# A nanobody against a Vibrio DUF2867 domain-containing protein

The surface that the nanobody covered on this Vibrio DUF2867 domain-containing protein comprised an exposed strand, neighbouring loops and a short helix. All structures and changes in binding were computed, and none was measured.

Target sequence: MTQIHSVPLPSQSALFGRQQKRGFSDALRFEITDTNRTPSEVYVDVFGHLPKSVEKLMALRNVLVKPFGFAISAGKVALNAQQLREGKGIGLHHVESLCADEIICSTEDKHMRVSLSIVKHAPGQFTLSTLVNTHTWIGYLYLLAIIPFHKVIALGSLRSMLNRVANAVHS

Starting binder: QVQLVESGGGLVQVGGSLRLSCVVSGSISSLSSMGWYRQAPGKRREMVADIFGNGNTFYAGSVKGRFTISRDNAKKTSYLQMNNVKPEDTGVYYCRLWNYGSYWGQGTQVTVSS

Predicted starting complex, target first:
């Protein structure tokens, strides 16, 4: 369960090649033992059960960035795979694209568009991709400041999900 | 089996307009992303425009403001409206669909004449 690999954005993804001049992208490849999971279900598995430390960081981020016009969430929003499959946005997770092997959700404000993708390569094999394109220099400065935190949060969220899936299989 | 068929290519004068169509056969999600690419002689295939399932679009800088991508989900069709065409727009235009990887059409030739 330690097989999370940093990889380039997969060419299979609709996000491939879409990073603009003042943008950022990265991707993490991983495997899960449940070969019946869909991209929407994995998306909820990762982003619907964030660690409490991540939730506190998001609350602090929202307070600090509100005067500058960044998108914020009013509170916790329970992610639901059925609603995502129906194309319904939930909180900051607006469905941008959905097919059998990929879900893309995004949020956009005056400073940036952030897109998150789960791509299924094979049963149980996925890549989580992040793409950020900025619209303003303030958005770009914010992006540069948060890149190291994003990497920690993305890895932590994936590891938390993998531990939950491993425990469910053994129960 | 998913198949993509492009149509609408041909000869067009500089400054003119042309509309390309791509019809998808087979079962696809209405939220699947679709796109158009082109390849000029001696050059690599390049992205022209994408349209995502939610209607969001992305354009290459060289066509922004001149080309418009749209889709009709009921007809499983994407459209590329090419306005104010330039000689640099000459090439073979390919439709792309993101579904279990990528599907490509056979291509349709667009030739911009002066």

Numbering runs sequentially along each chain, without an antibody scheme. Initially, the binder's CDR1 and CDR2 hydrogen-bonded to the target strand from Glu96 to Leu98. CDR2 also met the helix bearing Ala14 and Arg18, while CDR3 reached the target loops at Ser11 and Asp101.

## Round 1: p.Asn99Ser

The p.Asn99Ser binder was predicted to grip the target more tightly, and became the running best. Both side chains at this CDR3 position only grazed target Cys99, Ala100 and Asp101. Binder Leu31 gained packing against target Gly87, while binder Ser32 lost a backbone hydrogen bond to target Leu98. The smaller serine may have let the loops settle differently.

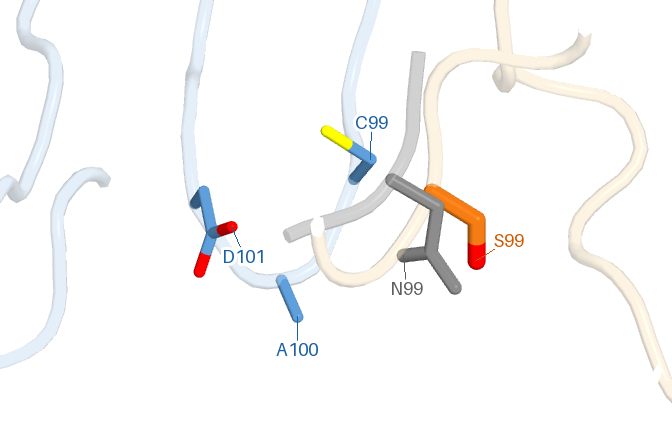
p.Asn99Ser beside target Cys99, Ala100 and Asp101, with the old side chain gray, the new one orange and target residues blue. The close-ups each come from a single predicted structure, whose polar contacts are dashed; the text goes by what most predictions agree on, which may be fewer bonds.

## Round 2: p.Asn54Leu

Predicted affinity after p.Asn54Leu was far lower. In CDR2, Asn54 had packed against target Glu96 and shared a backbone hydrogen bond with it; the variant could not be placed reliably. Leucine retains the backbone groups, but may have suited the turn or its acidic neighbour less well.

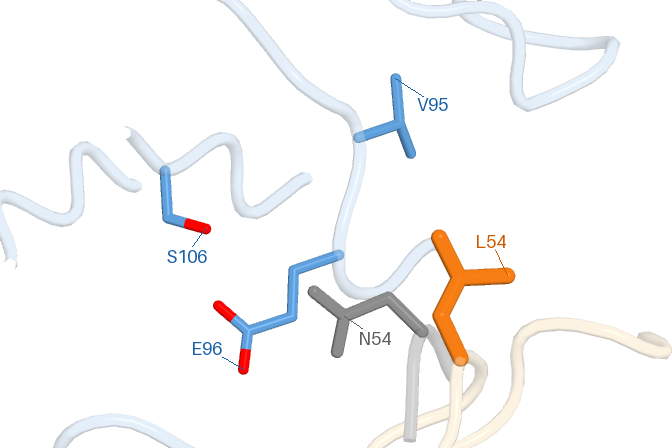
p.Asn54Leu with target Val95, Glu96 and Ser106.

## Round 3: p.Thr57Glu

The swap p.Thr57Glu made the binder bind far worse in the prediction. Thr57, in CDR2, had only brushed target Arg113. Although glutamate can pair with arginine, no dependable complex emerged, and so faint a contact did not explain the loss.

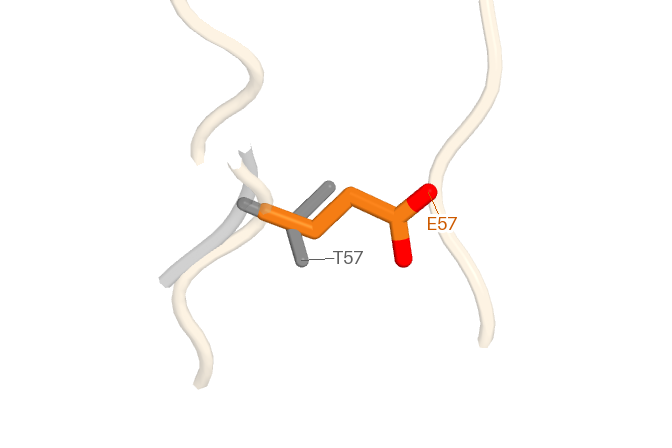
p.Thr57Glu laid onto the earlier pose, with no target residue close enough to draw.

## Round 4: p.Gly53Trp + p.Tyr100Asn + p.Gly101Tyr

With p.Gly53Trp + p.Tyr100Asn + p.Gly101Tyr, modelled binding was far worse than that of the running best, and the pose was uncertain. CDR2 Gly53 had bonded to the backbone of target Glu96. In CDR3, Tyr100 had rested against target Ala100, and the Gly101 backbone had bonded to target Asp101. Aromatic rings could have crowded both glycine sites, but no single swap could be blamed.

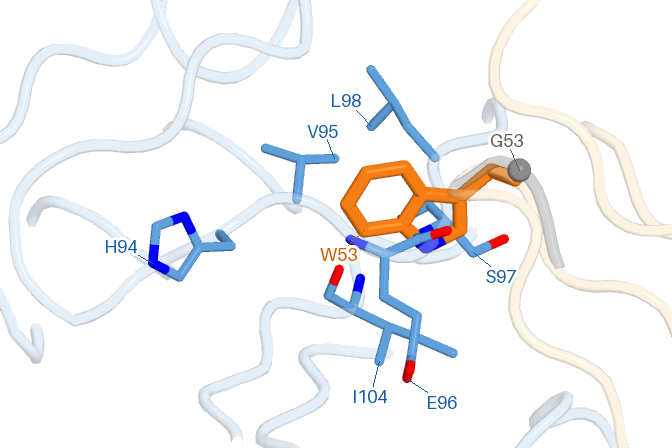
p.Gly53Trp laid onto the earlier pose, with target His94 to Leu98 and Ile104.

## Round 5: p.Leu31Tyr

The p.Leu31Tyr form was predicted to hold the target far less tightly, and lacked a credible pose. Leu31 in CDR1 had packed against target Gly87 and Leu98, its backbone bonding to Ser97 and Leu98. A longer, rigid tyrosine may not have fitted between the target's loop and strand.

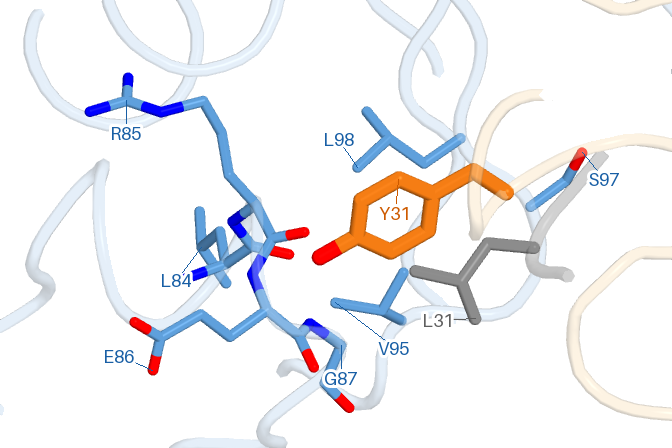
p.Leu31Tyr laid onto the earlier pose, with target residues including Gly87, Ser97 and Leu98.

## Round 6: p.Ser99Phe

Computed affinity fell steeply with p.Ser99Phe. CDR3 Ser99 had lightly touched target Cys99 to Asp101, whereas phenylalanine left the binding mode unresolved. Together with the gain from serine, this suggested limited room here.

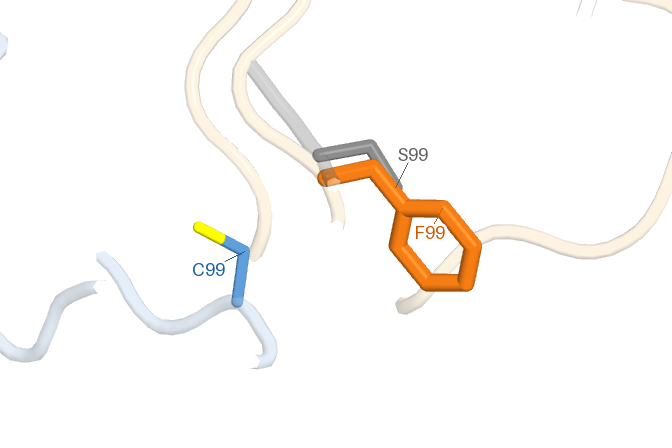
p.Ser99Phe beside target Cys99.

## Round 7: p.Ser29Asn

Introducing p.Ser29Asn made predicted binding much worse. Ser29 in CDR1 had scarcely met target Leu98, yet the variant could not be positioned with confidence. The contacts offered no explanation.

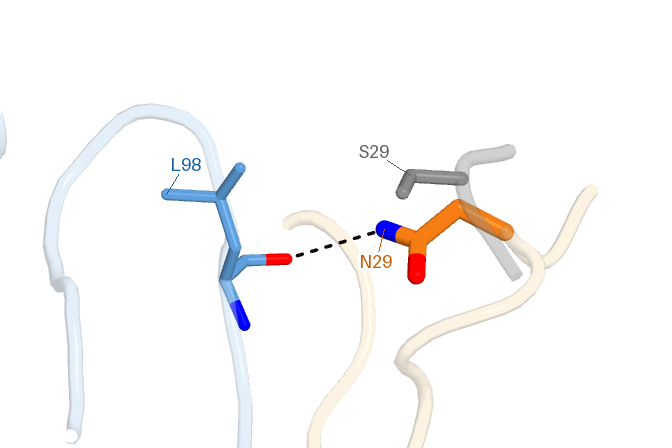
p.Ser29Asn beside target Leu98.

## Round 8: p.Phe52Gln

The modelled interface of p.Phe52Gln fell far short of the running best. The CDR2 phenylalanine had packed against target Ala14, Leu15 and Glu96, while glutamine gave no reliable pose. A polar amide may have been costly in this partly hydrophobic gap between helix and strand.

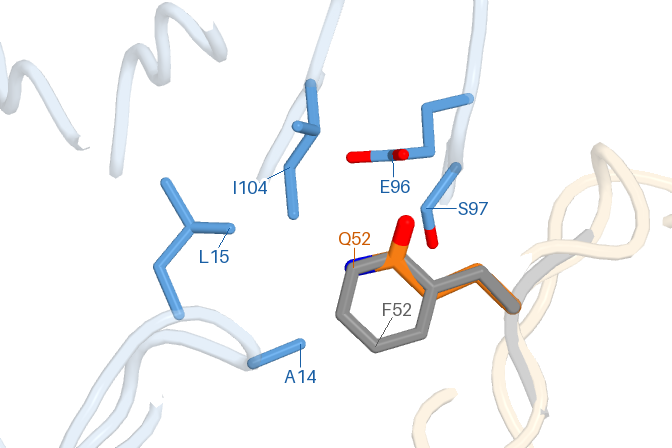
p.Phe52Gln laid onto the earlier pose, with target Ala14, Leu15, Glu96, Ser97 and Ile104.

## Round 9: p.Tyr100Arg

The p.Tyr100Arg binder was expected to grip more tightly, and was carried forward. Arginine packed against target Ala100 as the CDR3 tyrosine had, while binder Leu31 lost its contact with target Gly87. Positive charge near target Asp101 might have helped, although no salt bridge appeared.

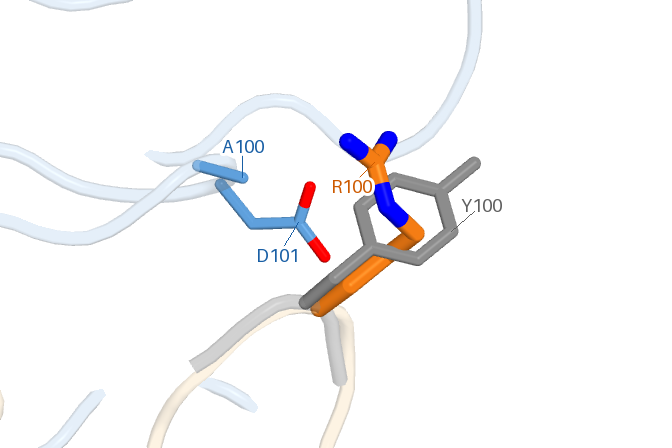
p.Tyr100Arg beside target Ala100 and Asp101.

## Round 10: p.Ser99Arg

Predicted affinity following p.Ser99Arg was far lower. The light contacts of CDR3 Ser99 with target Cys99 to Asp101 gave way to an uncertain pose. Arginine and phenylalanine differ chemically but are both large, which pointed to size as the constraint.

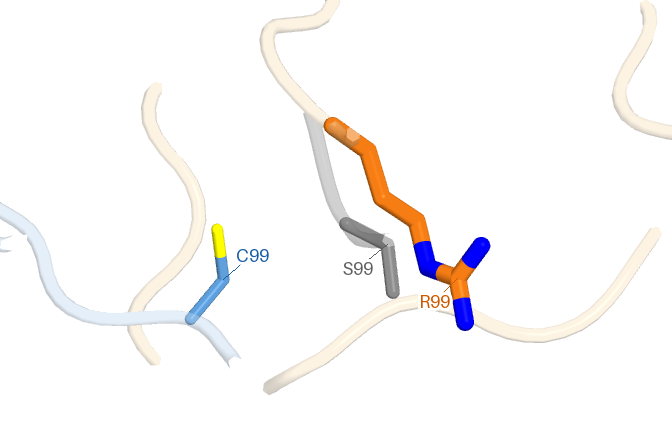
p.Ser99Arg beside target Cys99.

## Round 11: p.Ser32Lys + p.Asn54Ala + p.Gly101Asn

Together, p.Ser32Lys + p.Asn54Ala + p.Gly101Asn made modelled binding far worse, with no trustworthy pose. CDR1 Ser32 had skimmed target Ser97 to Cys99, while binder Asn54 and Gly101 had made backbone hydrogen bonds to target Glu96 and Asp101, respectively. Any of the three swaps could have disturbed these contacts.

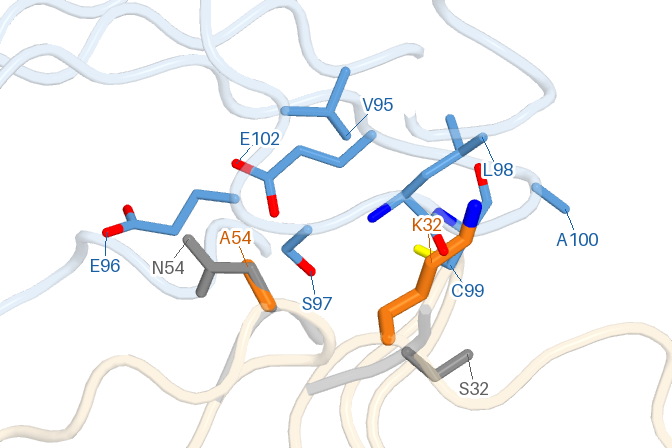
p.Ser32Lys and p.Asn54Ala laid onto the earlier pose, with target Val95 to Ala100 and Glu102.

## Round 12: p.Ser29Thr + p.Phe52Ala + p.Arg100Thr

The predicted interface of p.Ser29Thr + p.Phe52Ala + p.Arg100Thr surpassed the running best, and all three swaps were kept. Thr29, like serine, hardly touched target Leu98. Ala52 still packed against target Glu96 but no longer against Ala14, and Thr100 merely grazed target Ala100 and Asp101.

Elsewhere, framework Met47 gained packing against target Gly17, binder Phe58 against target Glu96, and the binder's Gly53 backbone bonded to target Ser97. Binder Leu31 lost its bond to that serine, and binder Asn56 its packing against target Arg113. The small, nonpolar alanine may have let CDR2 settle closer where glutamine could not, but no swap's contribution was isolated.

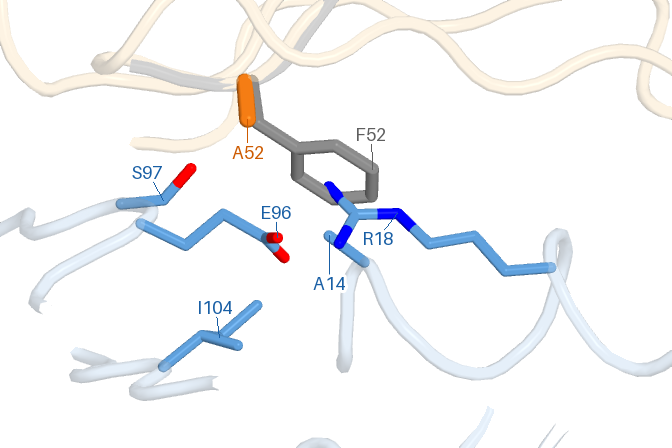
p.Phe52Ala with target Ala14, Arg18, Glu96, Ser97 and Ile104.

## Round 13: p.Gly101Lys

The p.Gly101Lys form was predicted to grip less tightly. The CDR3 backbone hydrogen bond to target Asp101 dwindled to a faint contact, and lysine formed no salt bridge. Glycine's flexibility may have been what allowed that bond.

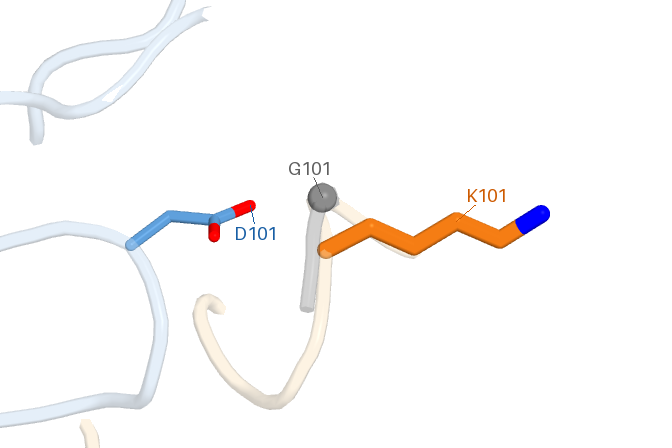
p.Gly101Lys beside target Asp101.

## Round 14: p.Asp50Glu

Computed affinity was lower after p.Asp50Glu. Glutamate preserved this CDR2 position's salt bridge to target Arg18 and added packing against Ala14. However, binder Asn56 and Gly101 lost their hydrogen bonds to target Glu96 and Asp101, suggesting that the extra methylene shifted the binder.

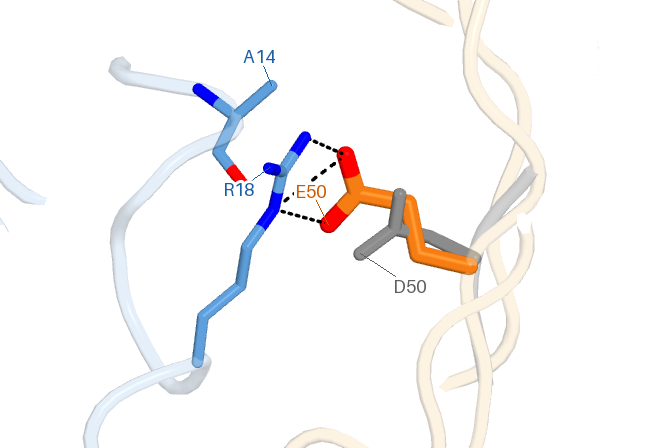
p.Asp50Glu with target Ala14 and Arg18.

## Round 15: p.Phe58Arg

The swap p.Phe58Arg made predicted binding far worse and left the pose in doubt. The CDR2 ring had packed against target Arg18, Glu96 and Arg113. Arginine removed that flat surface and was probably repelled by the two target arginines.

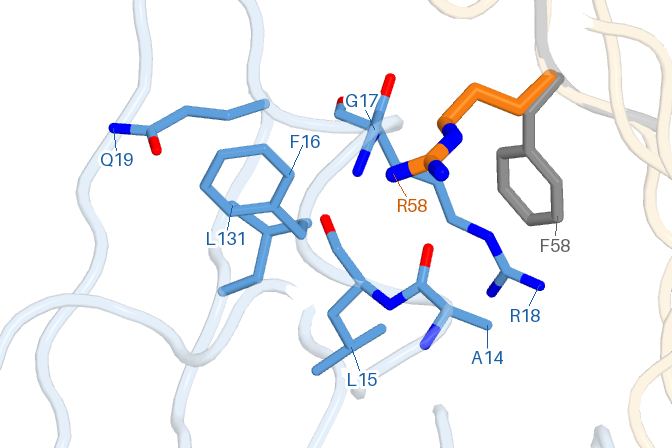
p.Phe58Arg laid onto the earlier pose, with target Ala14 to Gln19 and Leu131.

## Round 16: p.Asp50Pro

The modelled interface of p.Asp50Pro was far poorer than that of the running best. Proline packed against target Arg18 but could not replace the salt bridge. Binder Asn56 and Phe58 both lost contacts with target Glu96, although binder Thr29 gained a hydrogen bond to the backbone of target Leu98. Lost charge and a constrained backbone may both have contributed.

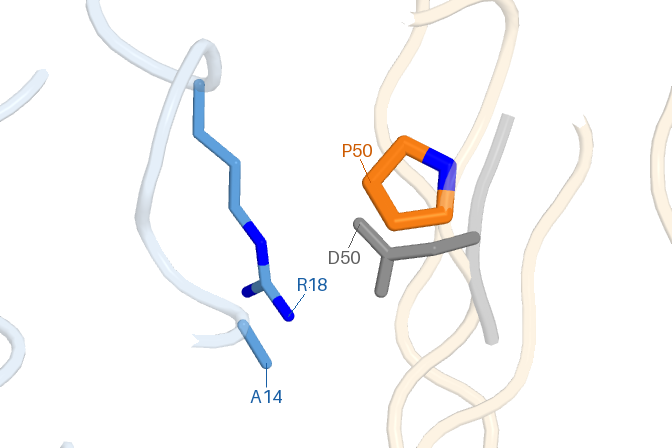
p.Asp50Pro with target Ala14 and Arg18.

## The resulting design

The best design came from round 12 and carried p.Ser29Thr + p.Phe52Ala + p.Asn99Ser + p.Tyr100Thr relative to the start. It was predicted to bind far better than the starting nanobody, with a confidently modelled interface.

Final binder: QVQLVESGGGLVQVGGSLRLSCVVSGSITSLSSMGWYRQAPGKRREMVADIAGNGNTFYAGSVKGRFTISRDNAKKTSYLQMNNVKPEDTGVYYCRLWSTGSYWGQGTQVTVSS

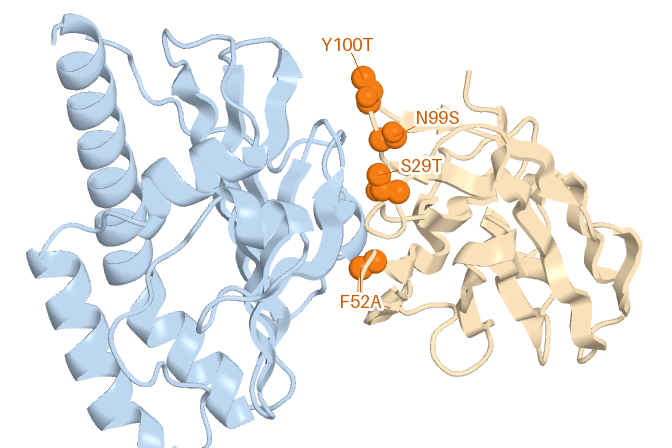
The final complex, with the target pale blue, the binder pale orange and side chains that differ from the start as orange spheres.

## What the target wanted from a binder

The predictions favored backbone pairing with the target strand from Glu96 to Leu98, through binder Leu31, Gly53 and Asn54, supported by hydrogen bonds from binder Ser33 and Asn56. Target Arg18 was best served by a short acid at binder position 50 and an aromatic ring at 58. In CDR3, Arg96 and Trp98, neither of them varied, held target Ser11, Gln12 and Ala14, while a flexible Gly101 reached target Asp101.

Serine suited binder position 99, and alanine at 52 with threonines at 29 and 100 succeeded as a set. The predictions disfavored bulk at 99, tyrosine at 31, glutamine at 52, leucine at 54 and any tested replacement of Asp50. They also disfavored Asn29 and Glu57, despite the slight contacts there, and positive charge at 58 or 101, even with an acidic target residue nearby.